The starting design is a 66-residue helical minibinder that lies across strands, loops and a helix of its target, the lasso peptide biosynthesis B2 protein from Streptomyces. All structures and outcomes here are computational predictions, untested by experiment.

Target sequence: MAERDTTDPAPPLLVRALAAAALAVAVPAHRLPLRRLVRTIQTLEGLPEANADFARQVHRAVLAVRPAWWGGRLACMEVSLATVIALGLCGRRAHWVLGARALPNEAHAWVQGQGYVLGLEENDPVRPWTAVLITPHHPHE

Starting binder: DPFEYLEESAKKFGDRADILLGLGYYLIYKNSKSEEERKEALSRARELGKKTGDEDFTFLFNYIFN

Computed backbone of the complex, before any changes:
């Protein structure tokens, strides 16, 4: 993971600025009731899905712009929400996912779409993550 | 005892303990081979819902069980 990040080109300045704006919104937004977050993100269902390359670029930009001194302070909720928000500002959607796994009980938030899963670093086949809530939600899926 | 282990683990999360506990009950309910465990998990989730002041738990419980 880290070695791949060092070989990827830096996201363009515009994408980093967008990611910073999205993160500034996501930090207070993650404290909203889950009902409001889910309903708000659901409104993006009409937008075309972000392709994998662009979604990865935006995600990297969000990770790059977070303050370094915050190290372990930014939670998976803030990063995943910022990624979805930034993509939405560009007229694209991705799925915001809350998931869990047991035992021991763990919760995590990430972004997914066709051909990508962002912010979920390892998939352990013995203890797989279960998606509990996905938004936007496809009516027939 | 999966319930005891789960409940002790959830205490570590403070403000989010109710949501994490509810997610744990959901996973037991969904994945357990024992009907008794599934019934117990659902029962515990319902009892938590009656006690909790956590609006997010209420929303999530309705989302996953309805």
């Amino acid at each position: 993971m880290a070695e791949r990040d060092t070989t990827d080109p830096a996201p363009p300045l515009l994408v980093r600025a967008l990611a910073a704006a999205a993160l500034a919104v996501a930090v207070p937004a993650h404290r909203l009731p889950l009902r409001r977050l889910v309903r708000t993100i659901q409104t993006l269902e009409g937008l075309p899905e972000a392709n994998a390359d662009f979604a990865r670029q935006v995600h990297r930009a969000v990770l790059a712009v977070r303050p370094a001194w915050w190290g372990g302070r930014l939670a998976c909720m803030e990063v995943s929400l910022a990624t979805v928000i930034a993509l939405g500002l560009c007229g694209r959607r991705a799925h915001w996912v809350l998931g869990a796994r047991a035992l021991p009980n763990e919760a995590h938030a990430w972004v997914q779409g066709q051909g990508y899963v962002l912010g979920l670093e390892e998939n352990d086949p013995v203890r797989p993550w279960t998606a509990v809530l996905i938004t936007p939600h496809h009516p027939h899926e | 005892d999966p319930f005891e282990y789960l409940e002790e683990s959830a205490k570590k999360f403070g403000d989010r303990a109710d949501i994490l506990l509810g997610l744990g009950y959901y996973l037991i309910y969904k994945n357990s081979k024992s009907e008794e465990e599934r019934k117990e998990a659902l029962s515990r989730a319902r009892e938590l819902g009656k006690k909790t002041g956590d609006e997010d738990f209420t929303f999530l419980f309705n989302y996953i069980f309805n």

The binder's first helix sets Tyr5 and Leu6 against the target loop from Leu103 to Asn105. Its second helix, through Leu20, Leu23, Tyr26 and Leu27, covers the strands around target Ala100, Ala107 and Val132. On its fourth helix, Asp56, Phe59 and Leu60 gather around target Leu34. Each step mutates the best binder so far, called the baseline.

Step 1 looks at Y26T with L27F, and the predicted call is reduced binding. Binder Tyr26 rests on target Val132 in the baseline, and Leu27 on target Ala100 to Ala102 and Thr130. The variant cannot be placed reliably, and the two mutations cannot be told apart here.

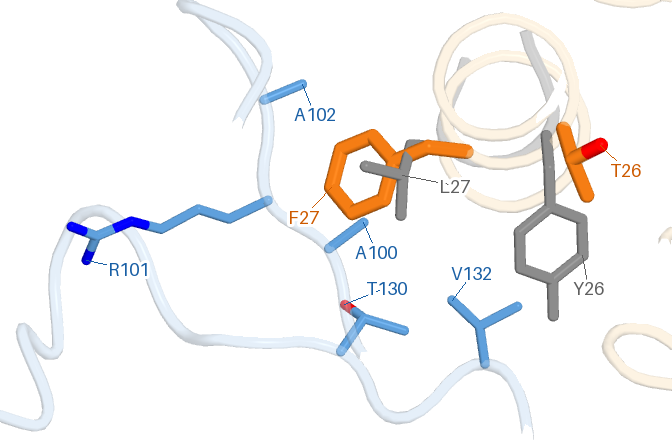
Y26T and L27F overlaid on the baseline pose near target Ala100 and Val132, with old side chains gray, new ones orange and target residues blue. The close-ups each come from a single predicted structure, whose polar contacts are dashed; the text goes by what most predictions agree on, which may be fewer bonds.

In step 2, L20S with L27F raises predicted affinity and becomes the baseline. Binder Phe27 keeps leucine's partners, while Ser20 loses a backbone hydrogen bond to target Asn105 and only grazes Ala107. The binder shifts, and its Lys12 gains a backbone hydrogen bond with target Cys76 and a salt bridge with Glu106. Since L27F also appears in step 1, its companion mutation seems to matter.

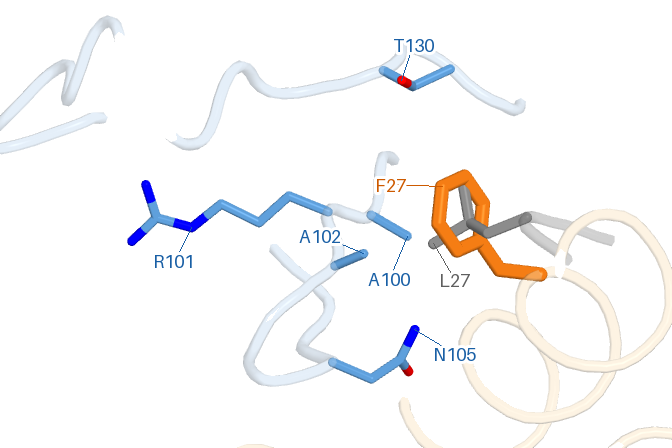
L27F beside target Ala100, Arg101, Ala102 and Thr130.

The S20V and F59Q changes of step 3 seem to hurt predicted binding badly, leaving no trustworthy pose. Binder Phe59 normally lies against target Leu34, Arg35, Val38 and Leu133. Polar glutamine plausibly suits this largely hydrophobic patch poorly, although S20V may contribute.

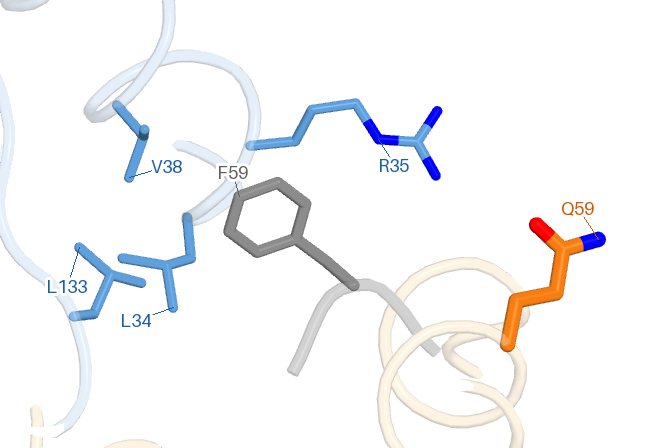
F59Q overlaid on the baseline pose among target Leu34, Arg35, Val38 and Leu133.

If the binder takes on Y5F and K12S, as in step 4, its engagement is expected to be impaired. Its Phe5 keeps target Pro104 but trades Glu106 for Asn105. Short, uncharged Ser12 loses both of lysine's bonds and merely brushes the target, a possible reason for the decline.

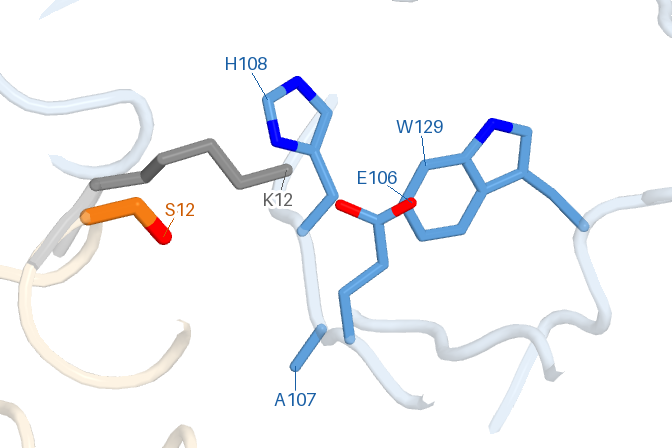
K12S near target Glu106, Ala107 and His108.

Judged against the baseline, the K12R and I19M variant of step 5 has a looser predicted hold. Arginine retains the charge that pairs with target Glu106, and methionine the hydrophobic character that suits target Leu34. With the variant's placement uncertain, the contacts do not explain the loss.

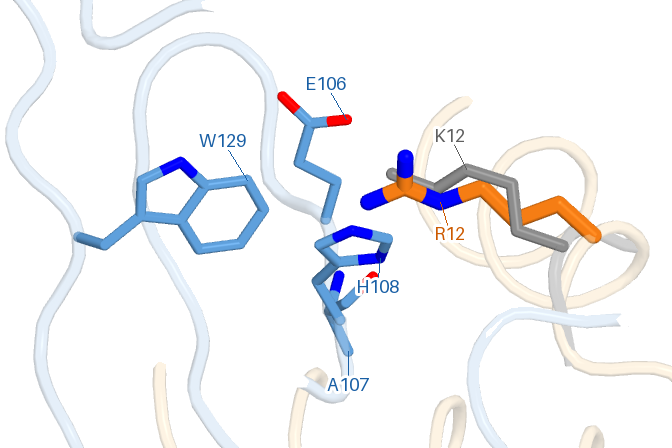
K12R overlaid on the baseline pose near target Glu106 and His108.

In step 6, the binder with F13P and I64P is predicted to underperform the baseline and finds no dependable pose. Its Phe13 ordinarily touches target Cys76, Met77 and Ala107 to Ala109, and its Ile64 touches target Val132. Proline could disturb packing or backbone shape at either site.

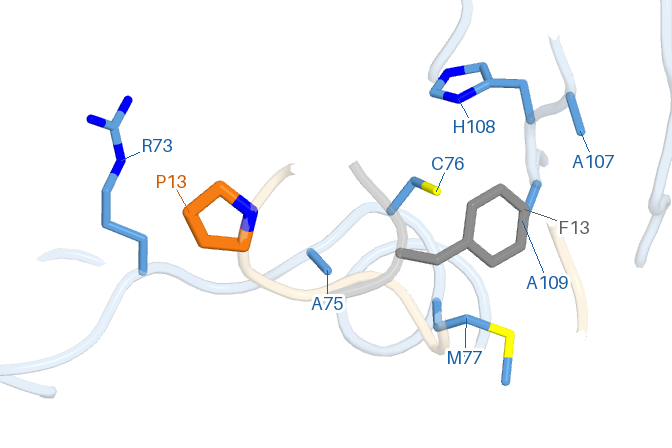
F13P overlaid on the baseline pose near target Cys76, Met77 and His108.

Step 7 examines F61L, and the prediction is reduced binding. Neither side chain touches the target consistently, and binder Leu6 even gains contact with target Asn105. The interface offers no explanation, though packing within the binder might suffer.

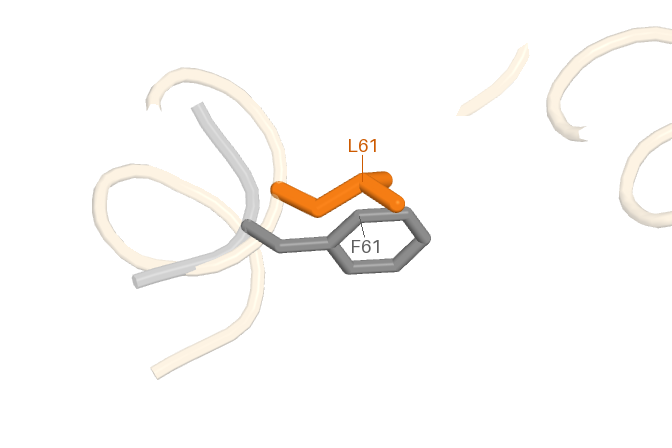
F61L, with no target residue close enough to draw.

In step 8, K12I with I28R lowers predicted affinity, and no reliable complex emerges. Isoleucine cannot reproduce lysine's salt bridge to target Glu106, while arginine puts a charge where binder Ile28 meets target Asn105. Either could be responsible.

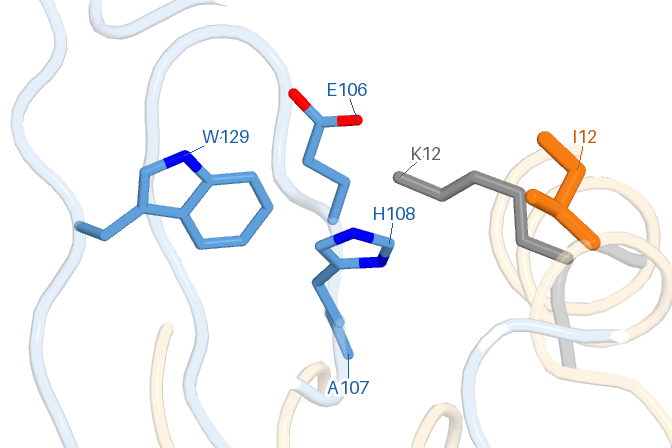
K12I overlaid on the baseline pose near target Glu106 and Ala107.

The L23V and K30R changes of step 9 seem to help predicted binding, and both are kept. Binder Val23 retains target Leu98, Ala107 and Val132 and adds Gly99, while binder Pro2 and Leu6 gain backbone hydrogen bonds to target Asn105. Binder position 30 makes no lasting contact before or after. The smaller valine may seat the helix more closely, but its effect is not isolated.

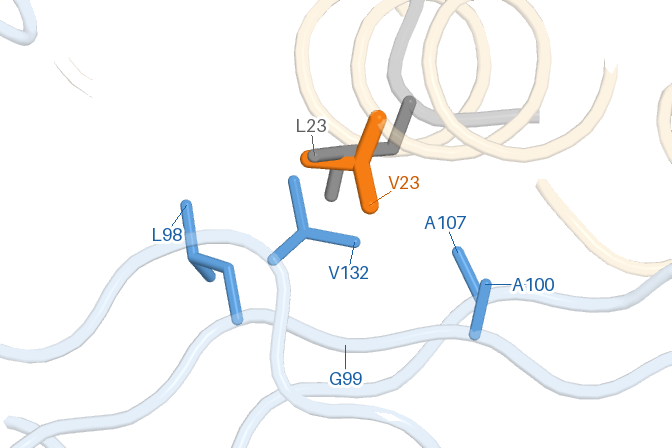
L23V against target Leu98, Gly99, Ala107 and Val132.

With F13K and F27L in step 10, the binder's engagement is expected to be severely impaired. Its Leu27 keeps phenylalanine's partners, but Lys13 abandons the packing around target Met77 and His108 for a hydrogen bond to the backbone of target Asn105. The pose shifts, perhaps because a charge is costly to bury where the ring sat.

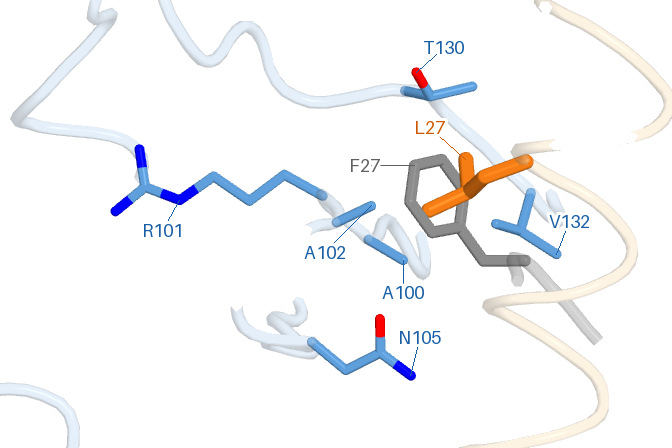
F27L beside target Ala100, Arg101, Ala102 and Thr130.

Against the baseline, the F13P variant of step 11 has a far looser predicted hold and cannot be docked with confidence. Here the mutation acts alone. Proline removes the aromatic surface facing target Met77 and His108 and, lacking an amide hydrogen, probably distorts the first helix too.

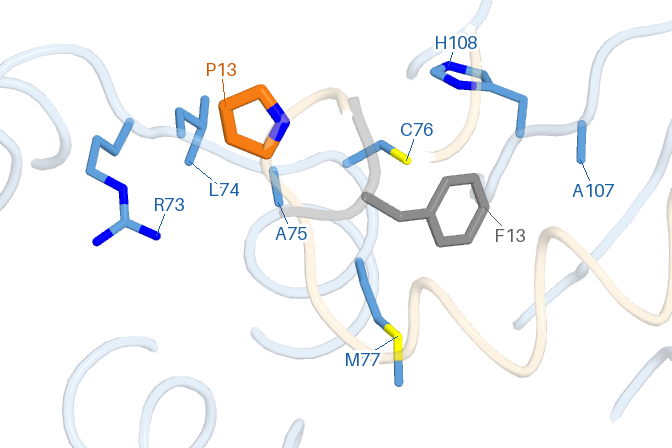
F13P overlaid on the baseline pose near target Leu74, Met77 and His108.

In step 12, the binder with F13V, I19L and S20Y is predicted to outbind the baseline and replaces it. Its Val13 meets target Leu74 and forms a backbone hydrogen bond to Arg73, while its Leu19 keeps target Leu34, Met77 and Leu98. Binder Tyr20 reaches target Leu74 and Ala107, hydrogen bonding to the latter's backbone, and may compensate for the ring removed by F13V. Binder Lys12 gains a backbone bond with target Leu74 and loses its salt bridge, which thus appears dispensable here.

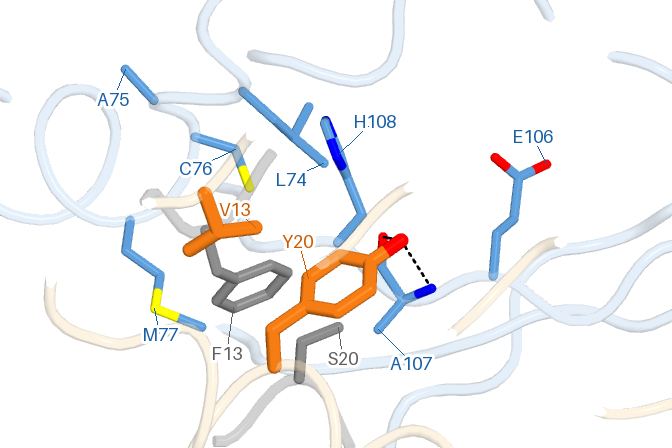
F13V and S20Y near target Leu74, Met77 and Ala107.

Step 13 tests K12Y, D15Y and F59Q, and the predicted call is reduced binding. Binder Tyr12 preserves the backbone bond to target Leu74, and Tyr15 leaves target Arg31 for Val27, His30 and Glu78. Binder Gln59 only skims target Arg35, so the lost hydrophobic packing may outweigh the new contacts.

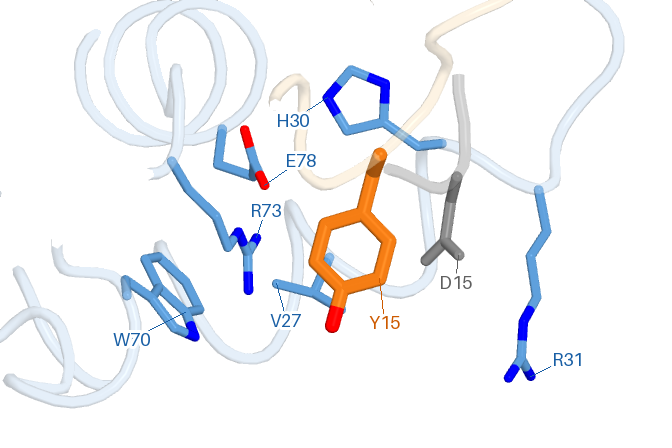
D15Y among target Val27, His30, Arg31 and Glu78.

In step 14, combining V13S, D15S and V23L lowers predicted affinity sharply. The serines lose touch with target Arg73, Leu74 and Arg31. In a shifted pose, binder Leu23 meets target Ala100 and Val132 but no longer Leu98, Gly99 or Ala107. Several anchors change together, so none can be singled out.

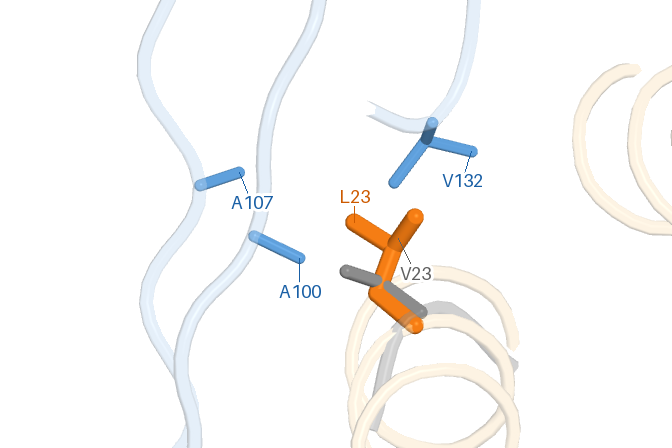
V23L near target Ala100, Ala107 and Val132, with the old binder overlaid on the new pose.

The L19D and F27N changes of step 15 seem to hurt predicted binding. Binder Asp19 retains only target Leu34, and Asn27 only target Ala100. These small polar side chains presumably cover the surface less well and pay more to shed water.

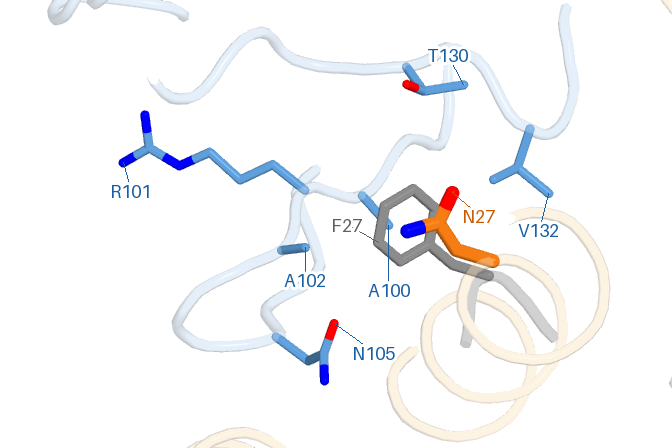
F27N near target Ala100, Arg101, Ala102 and Thr130.

If the binder takes on R16D, as in step 16, its engagement is expected to be greatly impaired. From a binder loop, Arg16 lies along target His30 and Arg31 and hydrogen bonds to the backbone of His30 and Leu32. The variant has no credible pose, probably because short, negative aspartate cannot donate such bonds.

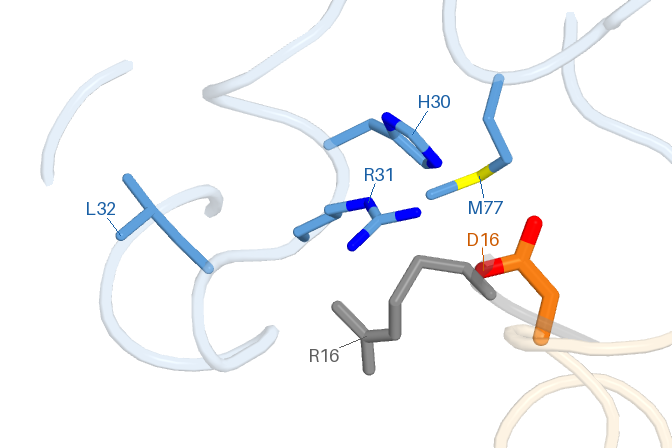
R16D beside target His30, Arg31 and Leu32.

Judged against the baseline, the K12N, R16Q and I64W variant of step 17 has a much looser predicted hold. Binder Asn12 loses the bond to target Leu74, Gln16 touches only target Met77, and Trp64 keeps target Val132 but not Leu133. Binder Tyr20 also loses its hydrogen bond. The result agrees with step 16 on the value of arginine, without isolating it.

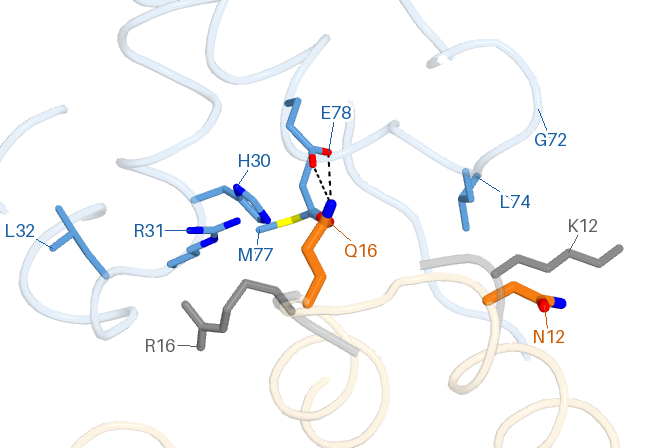
R16Q and K12N near target His30, Leu32, Leu74 and Met77.

In step 18, the binder with D56I is predicted to outbind the baseline and is kept. Its Ile56 still touches target Leu34 but gives up aspartate's hydrogen bond to that backbone. Binder Asp54 takes over the bond and rests on target Pro33, so the site apparently gains a hydrophobic neighbor without losing its polar partner.

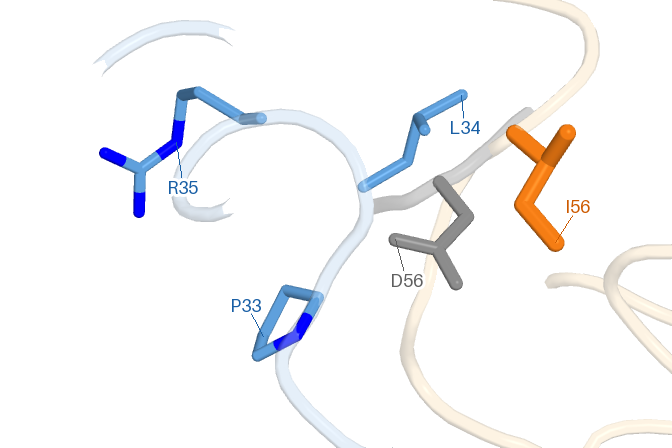
D56I beside target Pro33, Leu34 and Arg35.

The best design carries F13V, I19L, S20Y, L23V, L27F, K30R and D56I, with position 20 having begun as leucine. It is predicted to bind far better than the starting design, through a confidently modelled interface.

Final binder: DPFEYLEESAKKVGDRADLYLGVGYYFIYRNSKSEEERKEALSRARELGKKTGDEIFTFLFNYIFN

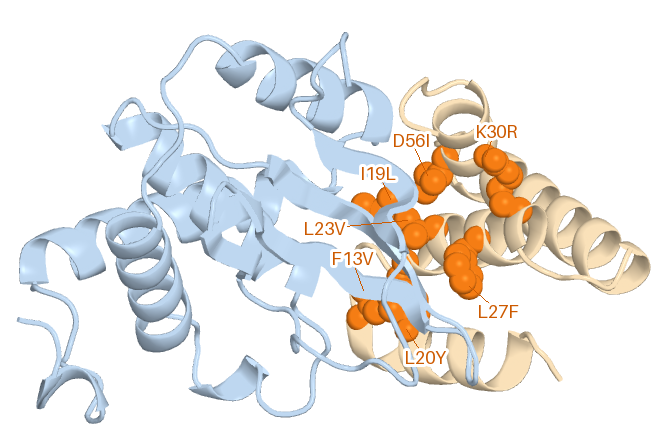
The final complex, with the target pale blue, the binder pale orange and side chains that differ from the start as orange spheres.

For this target, the predictions favor a hydrophobic face bordered by hydrogen bonds to the target's backbone. Binder Leu19, Ile56, Phe59 and Leu60 surround target Leu34, while compact Val23 and aromatic Phe27 cover the target's strands. Binder Val13 and Tyr20 pair a small hydrophobic side chain with a long aromatic one at target Leu74, though these, like several other preferences, are seen only in combination. At the edge, the binder's Arg16 supplies a long hydrogen bond donor, Asp54 an acceptor and Lys12 a backbone pairing. The predictions argue against proline at binder position 13, aspartate at 16 and leucine at the noncontacting position 61, and, less directly, against polar replacements at 13, 19, 27 and 59.